Client: The target is the FAD assembly factor SdhE from Gammaproteobacteria: MDKNQLRWRCRRGMRELDEAMLAYIDHHFDSATKPERELFVELLSLQDPTLFRLITGKDTDEHFQPLVDKITQTLQQKAAL

The starting nanobody, numbered sequentially, is: QVQLVETGGGLVQAGGSLRLSCAASGNSISNYDLGWYRQAPGKQRELVAAILDDGETLYADSVQGRFTISRDNAKNAVYLQMNSLTPEDTAVYFCNAETASISRRRPLKSYWGQGTQVTVSS

Modelled complex:
């Protein structure tokens, strides 16, 4: 899986989603296991309103939640700087 | 099952405005996320705006500040007010309704209209 191709797919044209997807790829992808990387690719395939609900905490899904938690924690750390 | 019908498309000059309407039938839209998507020739379909079941809105960066999505659950309708149009807004616009939850017990259901053409001349 080409990291640069995935990074391009992280750009969805909406600031909130772009920031979240790019936070994962830039901070976690290189150290992630193969199953986690595949889960991230699956997350990128969701429609934008569904992804937005997960990233903002309006909805949860046990399949995606460990990945979503990493993303939201990274965003919180970046906002604190 | 939800049926969606878009109206309000047409030809408009750059700088102009259009208001798109989407009438839903077959079920109430109250528990659905609603959205407008667009597809220009040779391009992938993209989200323009969505309004969630709780009223929160989200917009593509390219339309932020120019377009306004709204819903009227009593009329079973969703609207898109498009101001300050440019030729880059030319596309077929589709109305979408999607269940408001990703859940194994209640899988996502997504419904689409047939689309309405918006053409913005320079």
């Amino acid at each position: 899986m080409d990291k640069n191709q995935l990074r391009w797919r992280c750009r969805r044209g909406m600031r909130e989603l772009d920031e979240a997807m790019l936070a994962y790829i830039d901070h976690h992808f290189d150290s992630a296991t193969k199953p986690e990387r595949e889960l991230f690719v699956e997350l990128l395939s969701l429609q934008d309103p569904t992804l937005f609900r997960l990233i903002t905490g309006k909805d949860t899904d046990e399949h995606f939640q460990p990945l979503v938690d990493k993303i939201t924690q990274t965003l919180q750390q970046k906002a604190a700087l | 099952q939800v049926q969606l019908v878009e109206t309000g498309g047409g030809l408009v000059q750059a700088g102009g405005s259009l208001r798109l309407s989407c009438a839903a039938s077959g079920n109430s839209i109250s528990n659905y996320d609603l959205g407008w998507y667009r597809q220009a020739p040779g391009k992938q379909r993209e989200l323009v705006a969505a309004i969630l079941d709780d009223g929160e809105t989200l917009y593509a960066d390219s339309v932020q500040g120019r377009f306004t999505i709204s819903r009227d659950n009593a009329k079973n309708a969703v609207y898109l007010q498009m101001n300050s149009l440019t030729p880059e807004d030319t596309a077929v616009y589709f109305c979408n309704a999607e269940t408001a939850s990703i859940s194994r017990r209640r899988p996502l259901k997504s419904y689409w209209g047939q689309g309405t053409q918006v053409t913005v001349s320079s």

Consultant: Every structure and binding effect here is computed, and none is measured.

Client: What does Asp53→Asn/Asp54→Asn/Leu108→Val do to the nanobody?

Consultant: It comes out behind in the prediction. In the starting design, our baseline, Asp53 forms a salt bridge with the target's Arg53 and Asp54 with its Lys58, while Leu108 only grazes its Thr50. The candidate has no reliable pose. Losing negative charge beside a basic patch is a plausible cause, though the edits can't be separated.

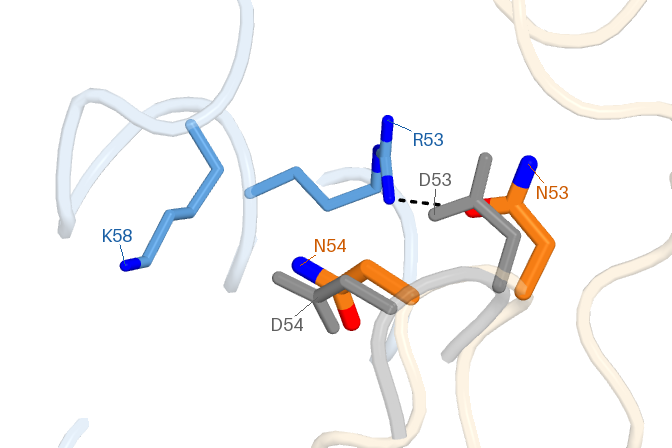
Asp53→Asn and Asp54→Asn by the target's Arg53 and Lys58, with old side chains gray, new ones orange and target residues blue. These views use one predicted model apiece and draw its polar contacts as dashes; the discussion ignores those that don't recur across predictions.

Client: How about Leu52→Ile?

Consultant: It underperforms in silico. Leu52, in CDR2, rests against the target's Phe52, Arg53 and Lys58, and with isoleucine the binding mode becomes uncertain. Both are equally greasy, so I suspect shape: isoleucine branches right next to the backbone.

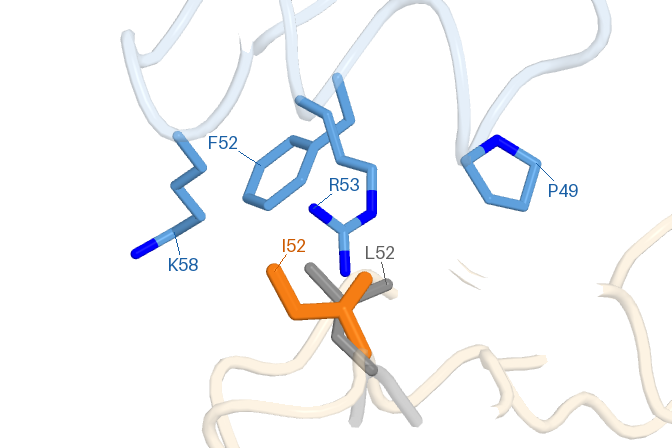
Leu52→Ile with the target's Pro49, Phe52, Arg53 and Lys58.

Client: And Ile102→Gly, in CDR3?

Consultant: That is predicted to impair binding. Ile102 nestles among the target's Leu46, Thr50, Leu54 and Phe64, and its backbone hydrogen-bonds to the target's Asp59. No dependable complex emerges with glycine, which presumably leaves that hydrophobic patch unfilled and loosens the loop.

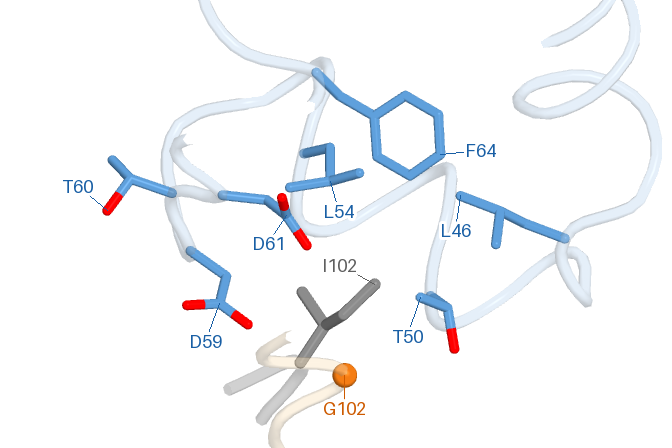
Ile102→Gly by the target's Leu46, Thr50, Leu54 and Phe64.

Client: What about Asp54→Glu/Leu108→Val/Ser110→Ala?

Consultant: The prediction puts it behind the baseline, with no settled pose. Glutamate keeps the charge Asp54 offers the target's Lys58, but at a longer reach. Leu108 and Ser110 only brush the target's Thr50 and Gln47, respectively. Keeping the charge isn't enough in this combination, and the contacts don't single out a cause.

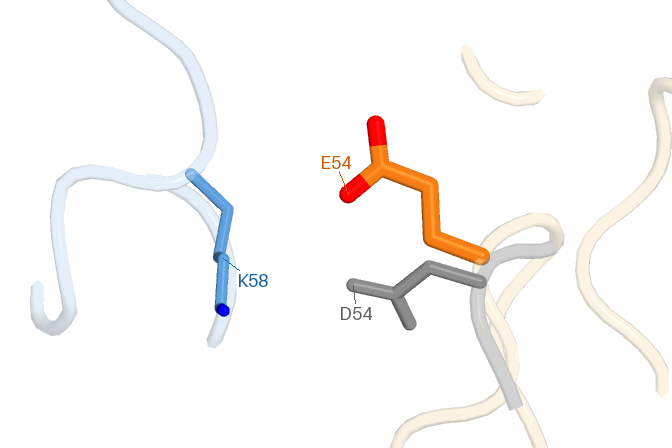
Asp54→Glu beside the target's Lys58.

Client: How does Leu58→Met/Ser101→Thr/Leu108→Val fare?

Consultant: It underperforms in silico. Leu58 lies against the target's Met14 and Phe52, whereas Ser101 hardly meets the target's Asp59 and Leu108 is marginal too. The candidate can't be placed with confidence. Flexible methionine may fit less snugly, but Leu108→Val recurs in several losing candidates and could contribute.

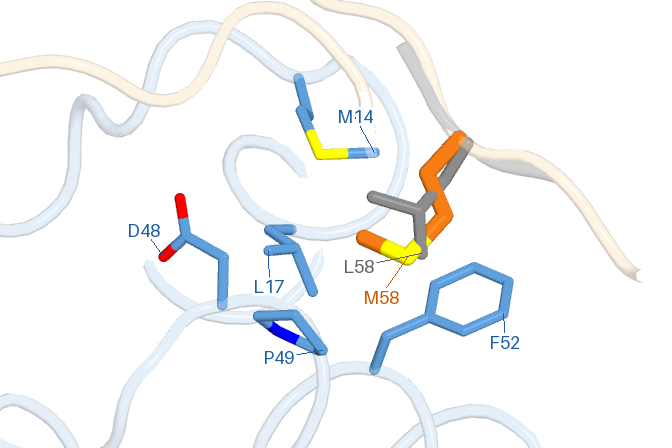
Leu58→Met by the target's Met14, Pro49 and Phe52.

Client: Next is Leu52→Ile/Asp54→Gly/Ile102→Arg.

Consultant: This one is predicted to impair binding, and its docking is unclear. It includes Leu52→Ile, already unfavorable alone, removes the carboxylate that pairs with the target's Lys58, and puts a charge where Ile102 meets the target's hydrophobic patch. Any of these could matter.

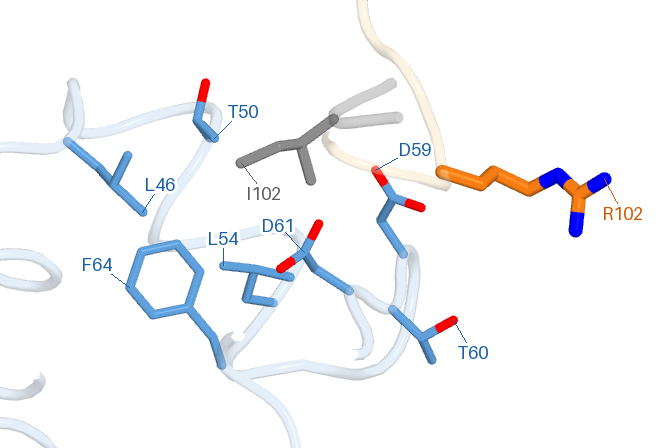
Ile102→Arg laid onto the baseline's pose, by the target's Leu46, Thr50, Leu54 and Phe64.

Client: What happens with Ser30→Arg/Arg106→Ala/Ser110→Asn?

Consultant: It comes out ahead in the prediction and becomes the baseline. Nanobody positions 30 and 106 make no lasting target contact before or after. Where Ser110 only skims the target's Gln47, Asn110 hydrogen-bonds to it. The nanobody's Asn96 also gains a hydrogen bond to Gln47, and its Ala50 now packs against the target's Pro49. The longer amide at 110 is a likely contributor, though this candidate alone can't assign credit.

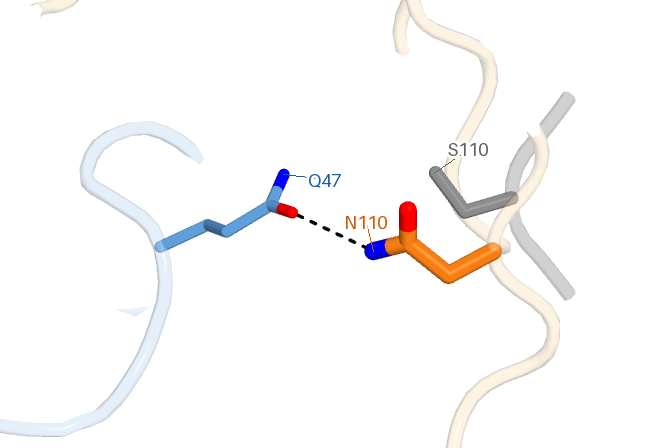
Ser110→Asn beside the target's Gln47.

Client: And Glu98→His on top of that?

Consultant: It is about level in the prediction, so the baseline keeps Glu98. Glutamate hydrogen-bonds to the target's Gln47 and Thr50 and packs against Gln47, while histidine retains just the packing. Those hydrogen bonds seem dispensable, perhaps because they barely repay the cost of stripping water from a carboxylate.

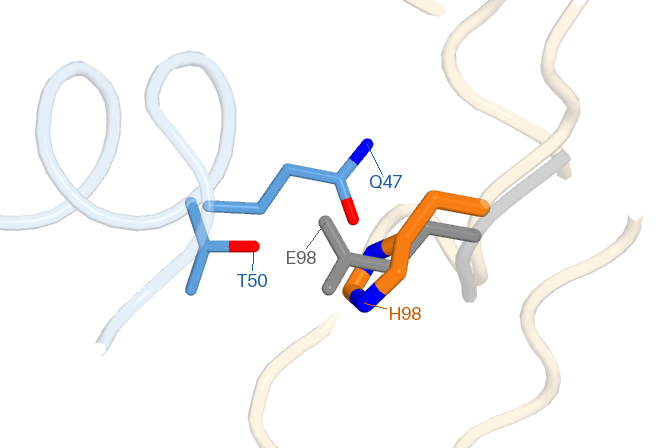
Glu98→His with the target's Gln47 and Thr50.

Client: What does Ile102→Asn do?

Consultant: It is predicted to impair binding severely. In this baseline Ile102 sits against the target's Thr50, Leu54, Asp61 and Phe64, with its backbone still bonded to Asp59. Asparagine is similar in size but polar, and yields no trustworthy pose. Together with glycine, that suggests the site needs nonpolar bulk.

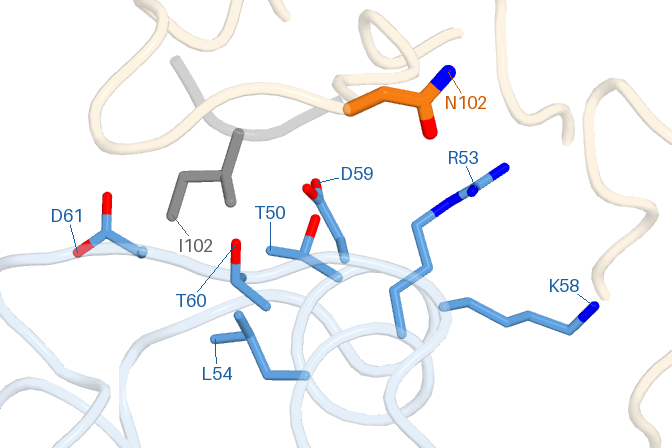
Ile102→Asn laid onto the baseline's pose, by the target's Thr50, Leu54, Asp59 and Asp61.

Client: How about Asp54→Leu?

Consultant: It underperforms in silico, and its placement is uncertain. Leucine can't replace the salt bridge from Asp54 to the target's Lys58. As a lone edit, it gives more direct evidence that aspartate is useful here, probably as a short, charged partner for the basic surface.

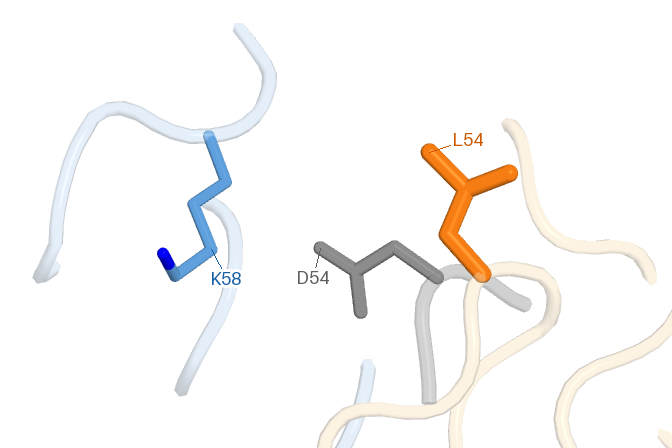
Asp54→Leu beside the target's Lys58.

Client: And Leu52→Thr?

Consultant: That falls far behind in the prediction, with no convincing complex. Threonine branches near the backbone like isoleucine, and is also smaller and more polar. It probably can't cover the target's Phe52 and the long side chains of its Arg53 and Lys58 as leucine does.

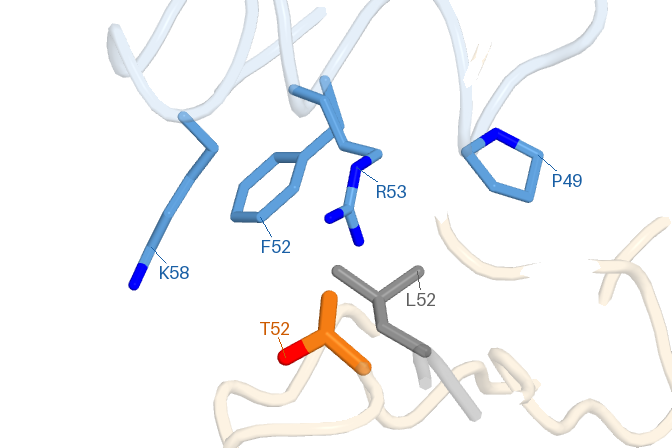
Leu52→Thr with the target's Pro49, Phe52, Arg53 and Lys58.

Client: What about Asp54→Ser/Leu58→Ile/Ala100→Asn?

Consultant: It underperforms badly in silico and has no reliable pose. Serine gives up the charge facing the target's Lys58. Isoleucine reshapes the side chain lying on the target's Met14, Pro49 and Phe52, and asparagine adds bulk where the backbone of Ala100 hydrogen-bonds to the target's Arg53. Their separate costs are unknown.

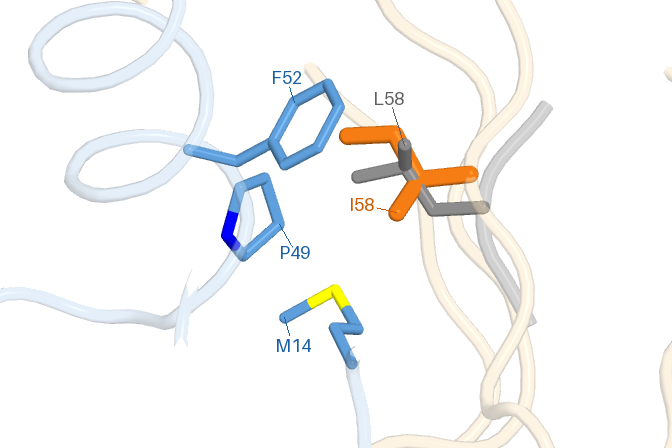
Leu58→Ile with the target's Met14, Pro49 and Phe52.

Client: In CDR1, what does Asp33→Met do?

Consultant: Predicted binding is essentially unchanged, and the baseline stays. Asp33 packs against the target's Pro49 and forms a salt bridge with its Arg53. Methionine packs against both, while the nanobody's Leu52 loses touch with the target's Lys58. Nonpolar contact apparently can stand in for this salt bridge.

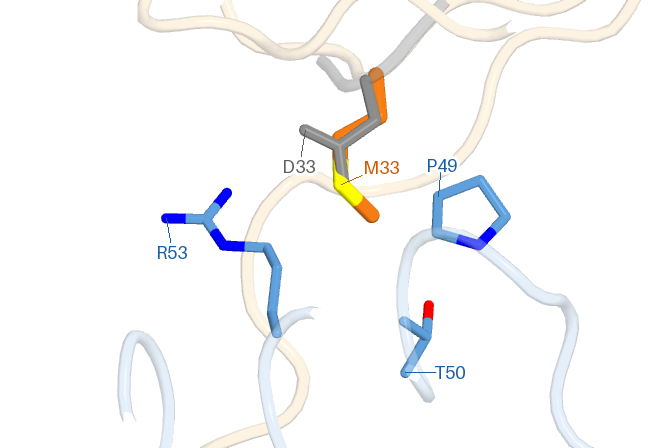
Asp33→Met with the target's Pro49, Thr50 and Arg53.

Client: And Asp33→Tyr?

Consultant: It outperforms the baseline in silico and is carried forward. Tyr33 also trades the salt bridge for packing on the target's Pro49 and Arg53, and its flat ring may suit them better than methionine does.

The neighbors shift too. The nanobody's Asp54 switches from the target's Lys58 to its Arg53, and the nanobody's Glu56 gains a salt bridge to that arginine. Leu52 leaves Lys58 and gains Pro49, and the backbone of Ala100 loses its bond to Arg53. The gain may come from the ring, the rearrangement or both.

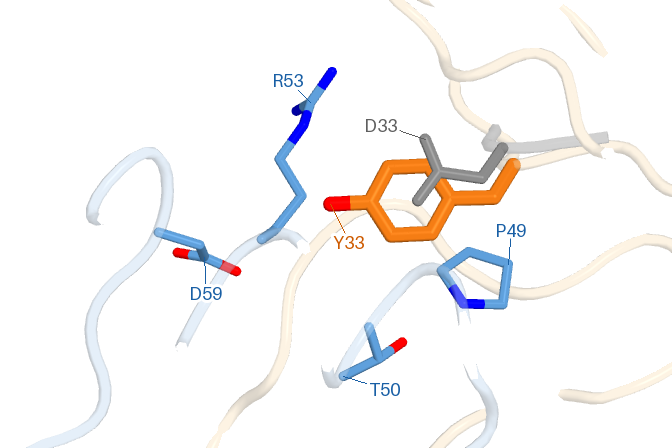
Asp33→Tyr with the target's Pro49, Thr50, Arg53 and Asp59.

Client: How does Ala50→His/Leu52→Gln/Asn110→Arg fare?

Consultant: It is predicted to impair binding sharply, and no clear pose remains. Histidine may crowd the target's Pro49 where Ala50 fits. Glutamine makes Leu52's contact with the target's Pro49 and Arg53 more polar, and arginine may overshoot the target's Gln47, which Asn110 bonds to. None of these is isolated.

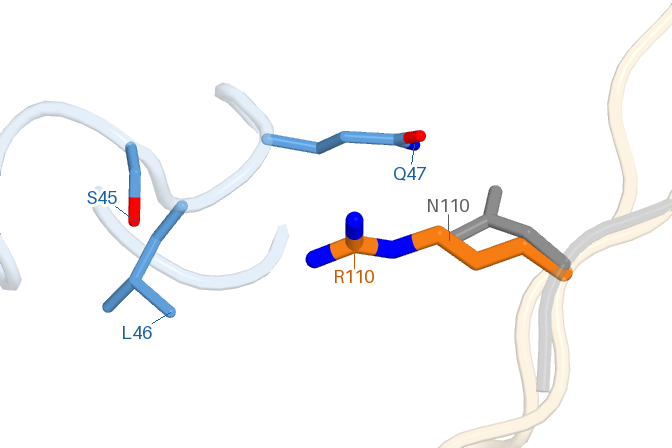
Asn110→Arg laid onto the baseline's pose, by the target's Ser45, Leu46 and Gln47.

Client: What about Asp54→Phe/Glu56→Asp/Tyr59→Thr?

Consultant: The prediction leaves it far behind, without a credible docking. Asp54 pairs with the target's Arg53, and Glu56 with its Arg53 and Lys58. Removing one acid and shortening the other plausibly breaks that network. Tyr59 only grazes the target's Met14, but its replacement could also affect the nanobody's fold.

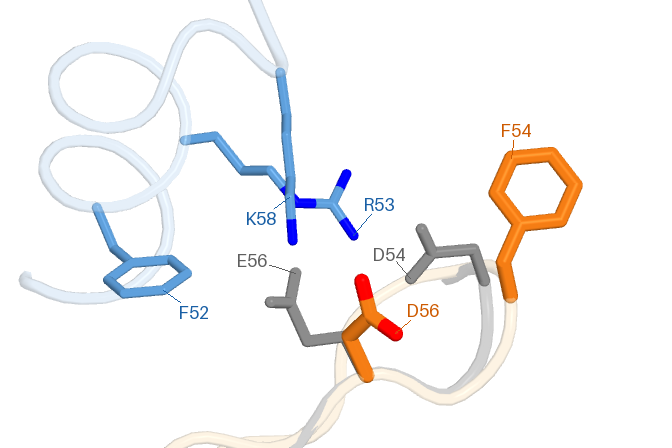
Glu56→Asp and Asp54→Phe laid onto the baseline's pose, by the target's Phe52, Arg53 and Lys58.

Client: And Asn110→Ser, restoring the starting residue?

Consultant: It underperforms by a wide margin in silico, with no dependable pose. Serine is probably too short for the hydrogen bond that Asn110 makes to the target's Gln47. This isolates position 110 as important in the current baseline and supports its part in the earlier gain.

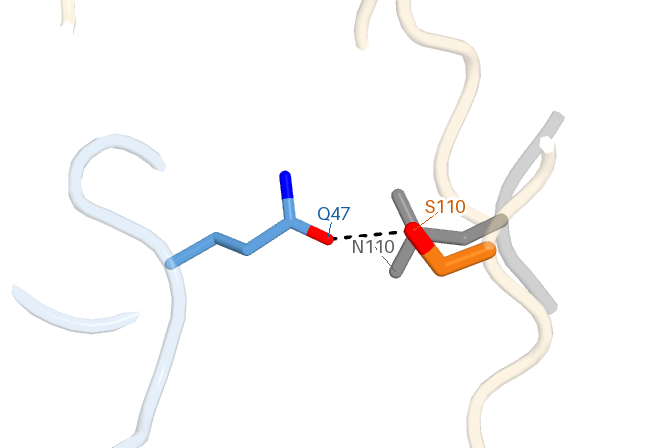
Asn110→Ser beside the target's Gln47.

Client: What does Arg104→Val do?

Consultant: It is predicted to impair binding greatly. Arg104, in CDR3, lies against the target's His63, whereas valine packs on the target's Asp61 instead. Elsewhere, the nanobody's Asp53 loses its salt bridge to the target's Arg53, and Glu98 its hydrogen bond to the target's Gln47. Arginine's reach may help hold the loop in place, though the contacts explain so large a drop only partly.

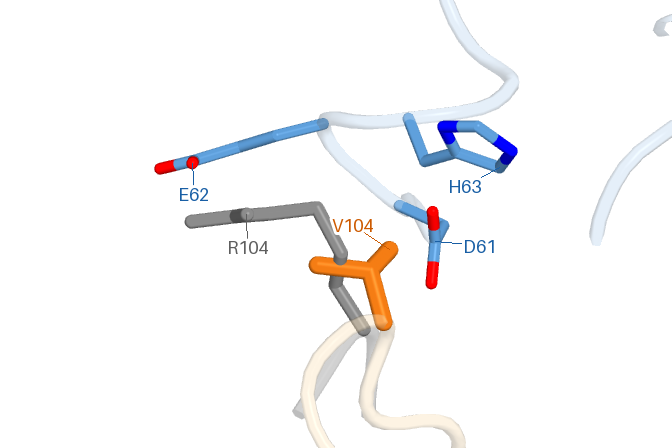
Arg104→Val with the target's Asp61, Glu62 and His63.

Client: How about Leu52→Tyr?

Consultant: It comes out ahead in the prediction and becomes the baseline. Tyr52 keeps leucine's packing on the target's Pro49 and Arg53 and adds a hydrogen bond to the backbone of Pro49. Unlike isoleucine or threonine, it offers a broad ring with a far-reaching hydroxyl, which likely explains the gain.

The nanobody's Leu47 also gains contact with the target's Met14, while its Leu58 leaves Pro49. The Asp53 salt bridge and the bond from Glu98 to the target's Gln47 disappear here too, so neither appears essential.

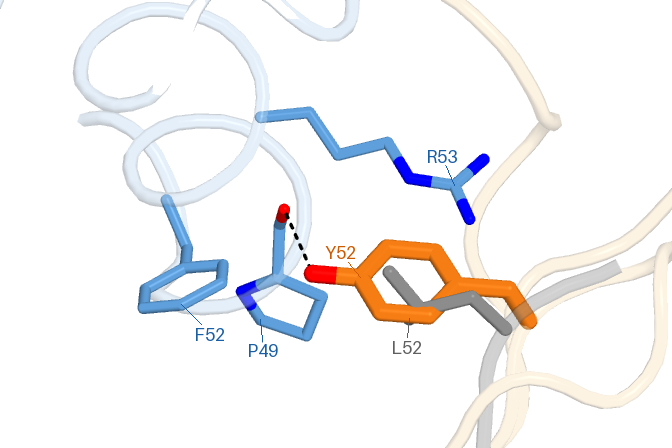
Leu52→Tyr with the target's Pro49, Phe52 and Arg53.

Client: Which design is best overall?

Consultant: That last one, carrying Ser30→Arg/Asp33→Tyr/Leu52→Tyr/Arg106→Ala/Ser110→Asn. It comes out far ahead of the start in the prediction, with a confidently modelled interface: QVQLVETGGGLVQAGGSLRLSCAASGNSIRNYYLGWYRQAPGKQRELVAAIYDDGETLYADSVQGRFTISRDNAKNAVYLQMNSLTPEDTAVYFCNAETASISRRAPLKNYWGQGTQVTVSS

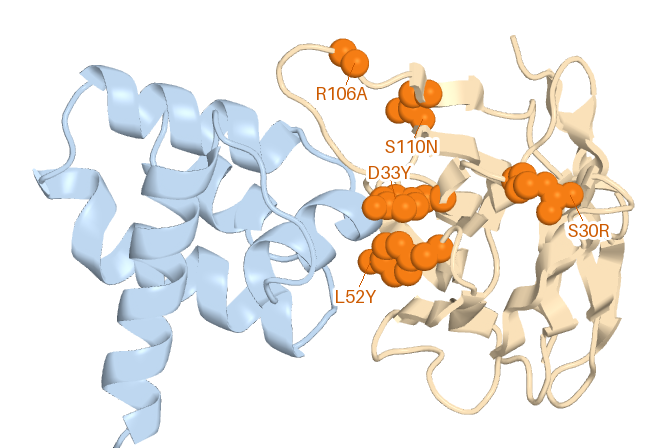
The final complex, with the target pale blue, the nanobody pale orange and side chains that differ from the start as orange spheres.

Client: So what does this target want from a binder?

Consultant: The predictions favor tyrosines at nanobody positions 33 and 52, against the target's Pro49, with small Ala50 alongside. They favor acids at 54 and 56, facing the target's Arg53 and Lys58, and nonpolar Ile102 on the patch around its Leu54 and Phe64. Asn110 suits the target's Gln47, joined by the nanobody's Tyr37 and Asn96, and long Arg104 suits the target's His63. The nanobody's Leu47, Leu58 and Asp61 cover the target's Met14, though none is varied alone.

The predictions disfavor isoleucine or threonine at 52, glycine or a polar residue at 102, losing the aspartate at 54, and shortening 104 or 110. Not every polar contact needs preserving: the acids at 33 and 98 can be replaced without a predicted cost.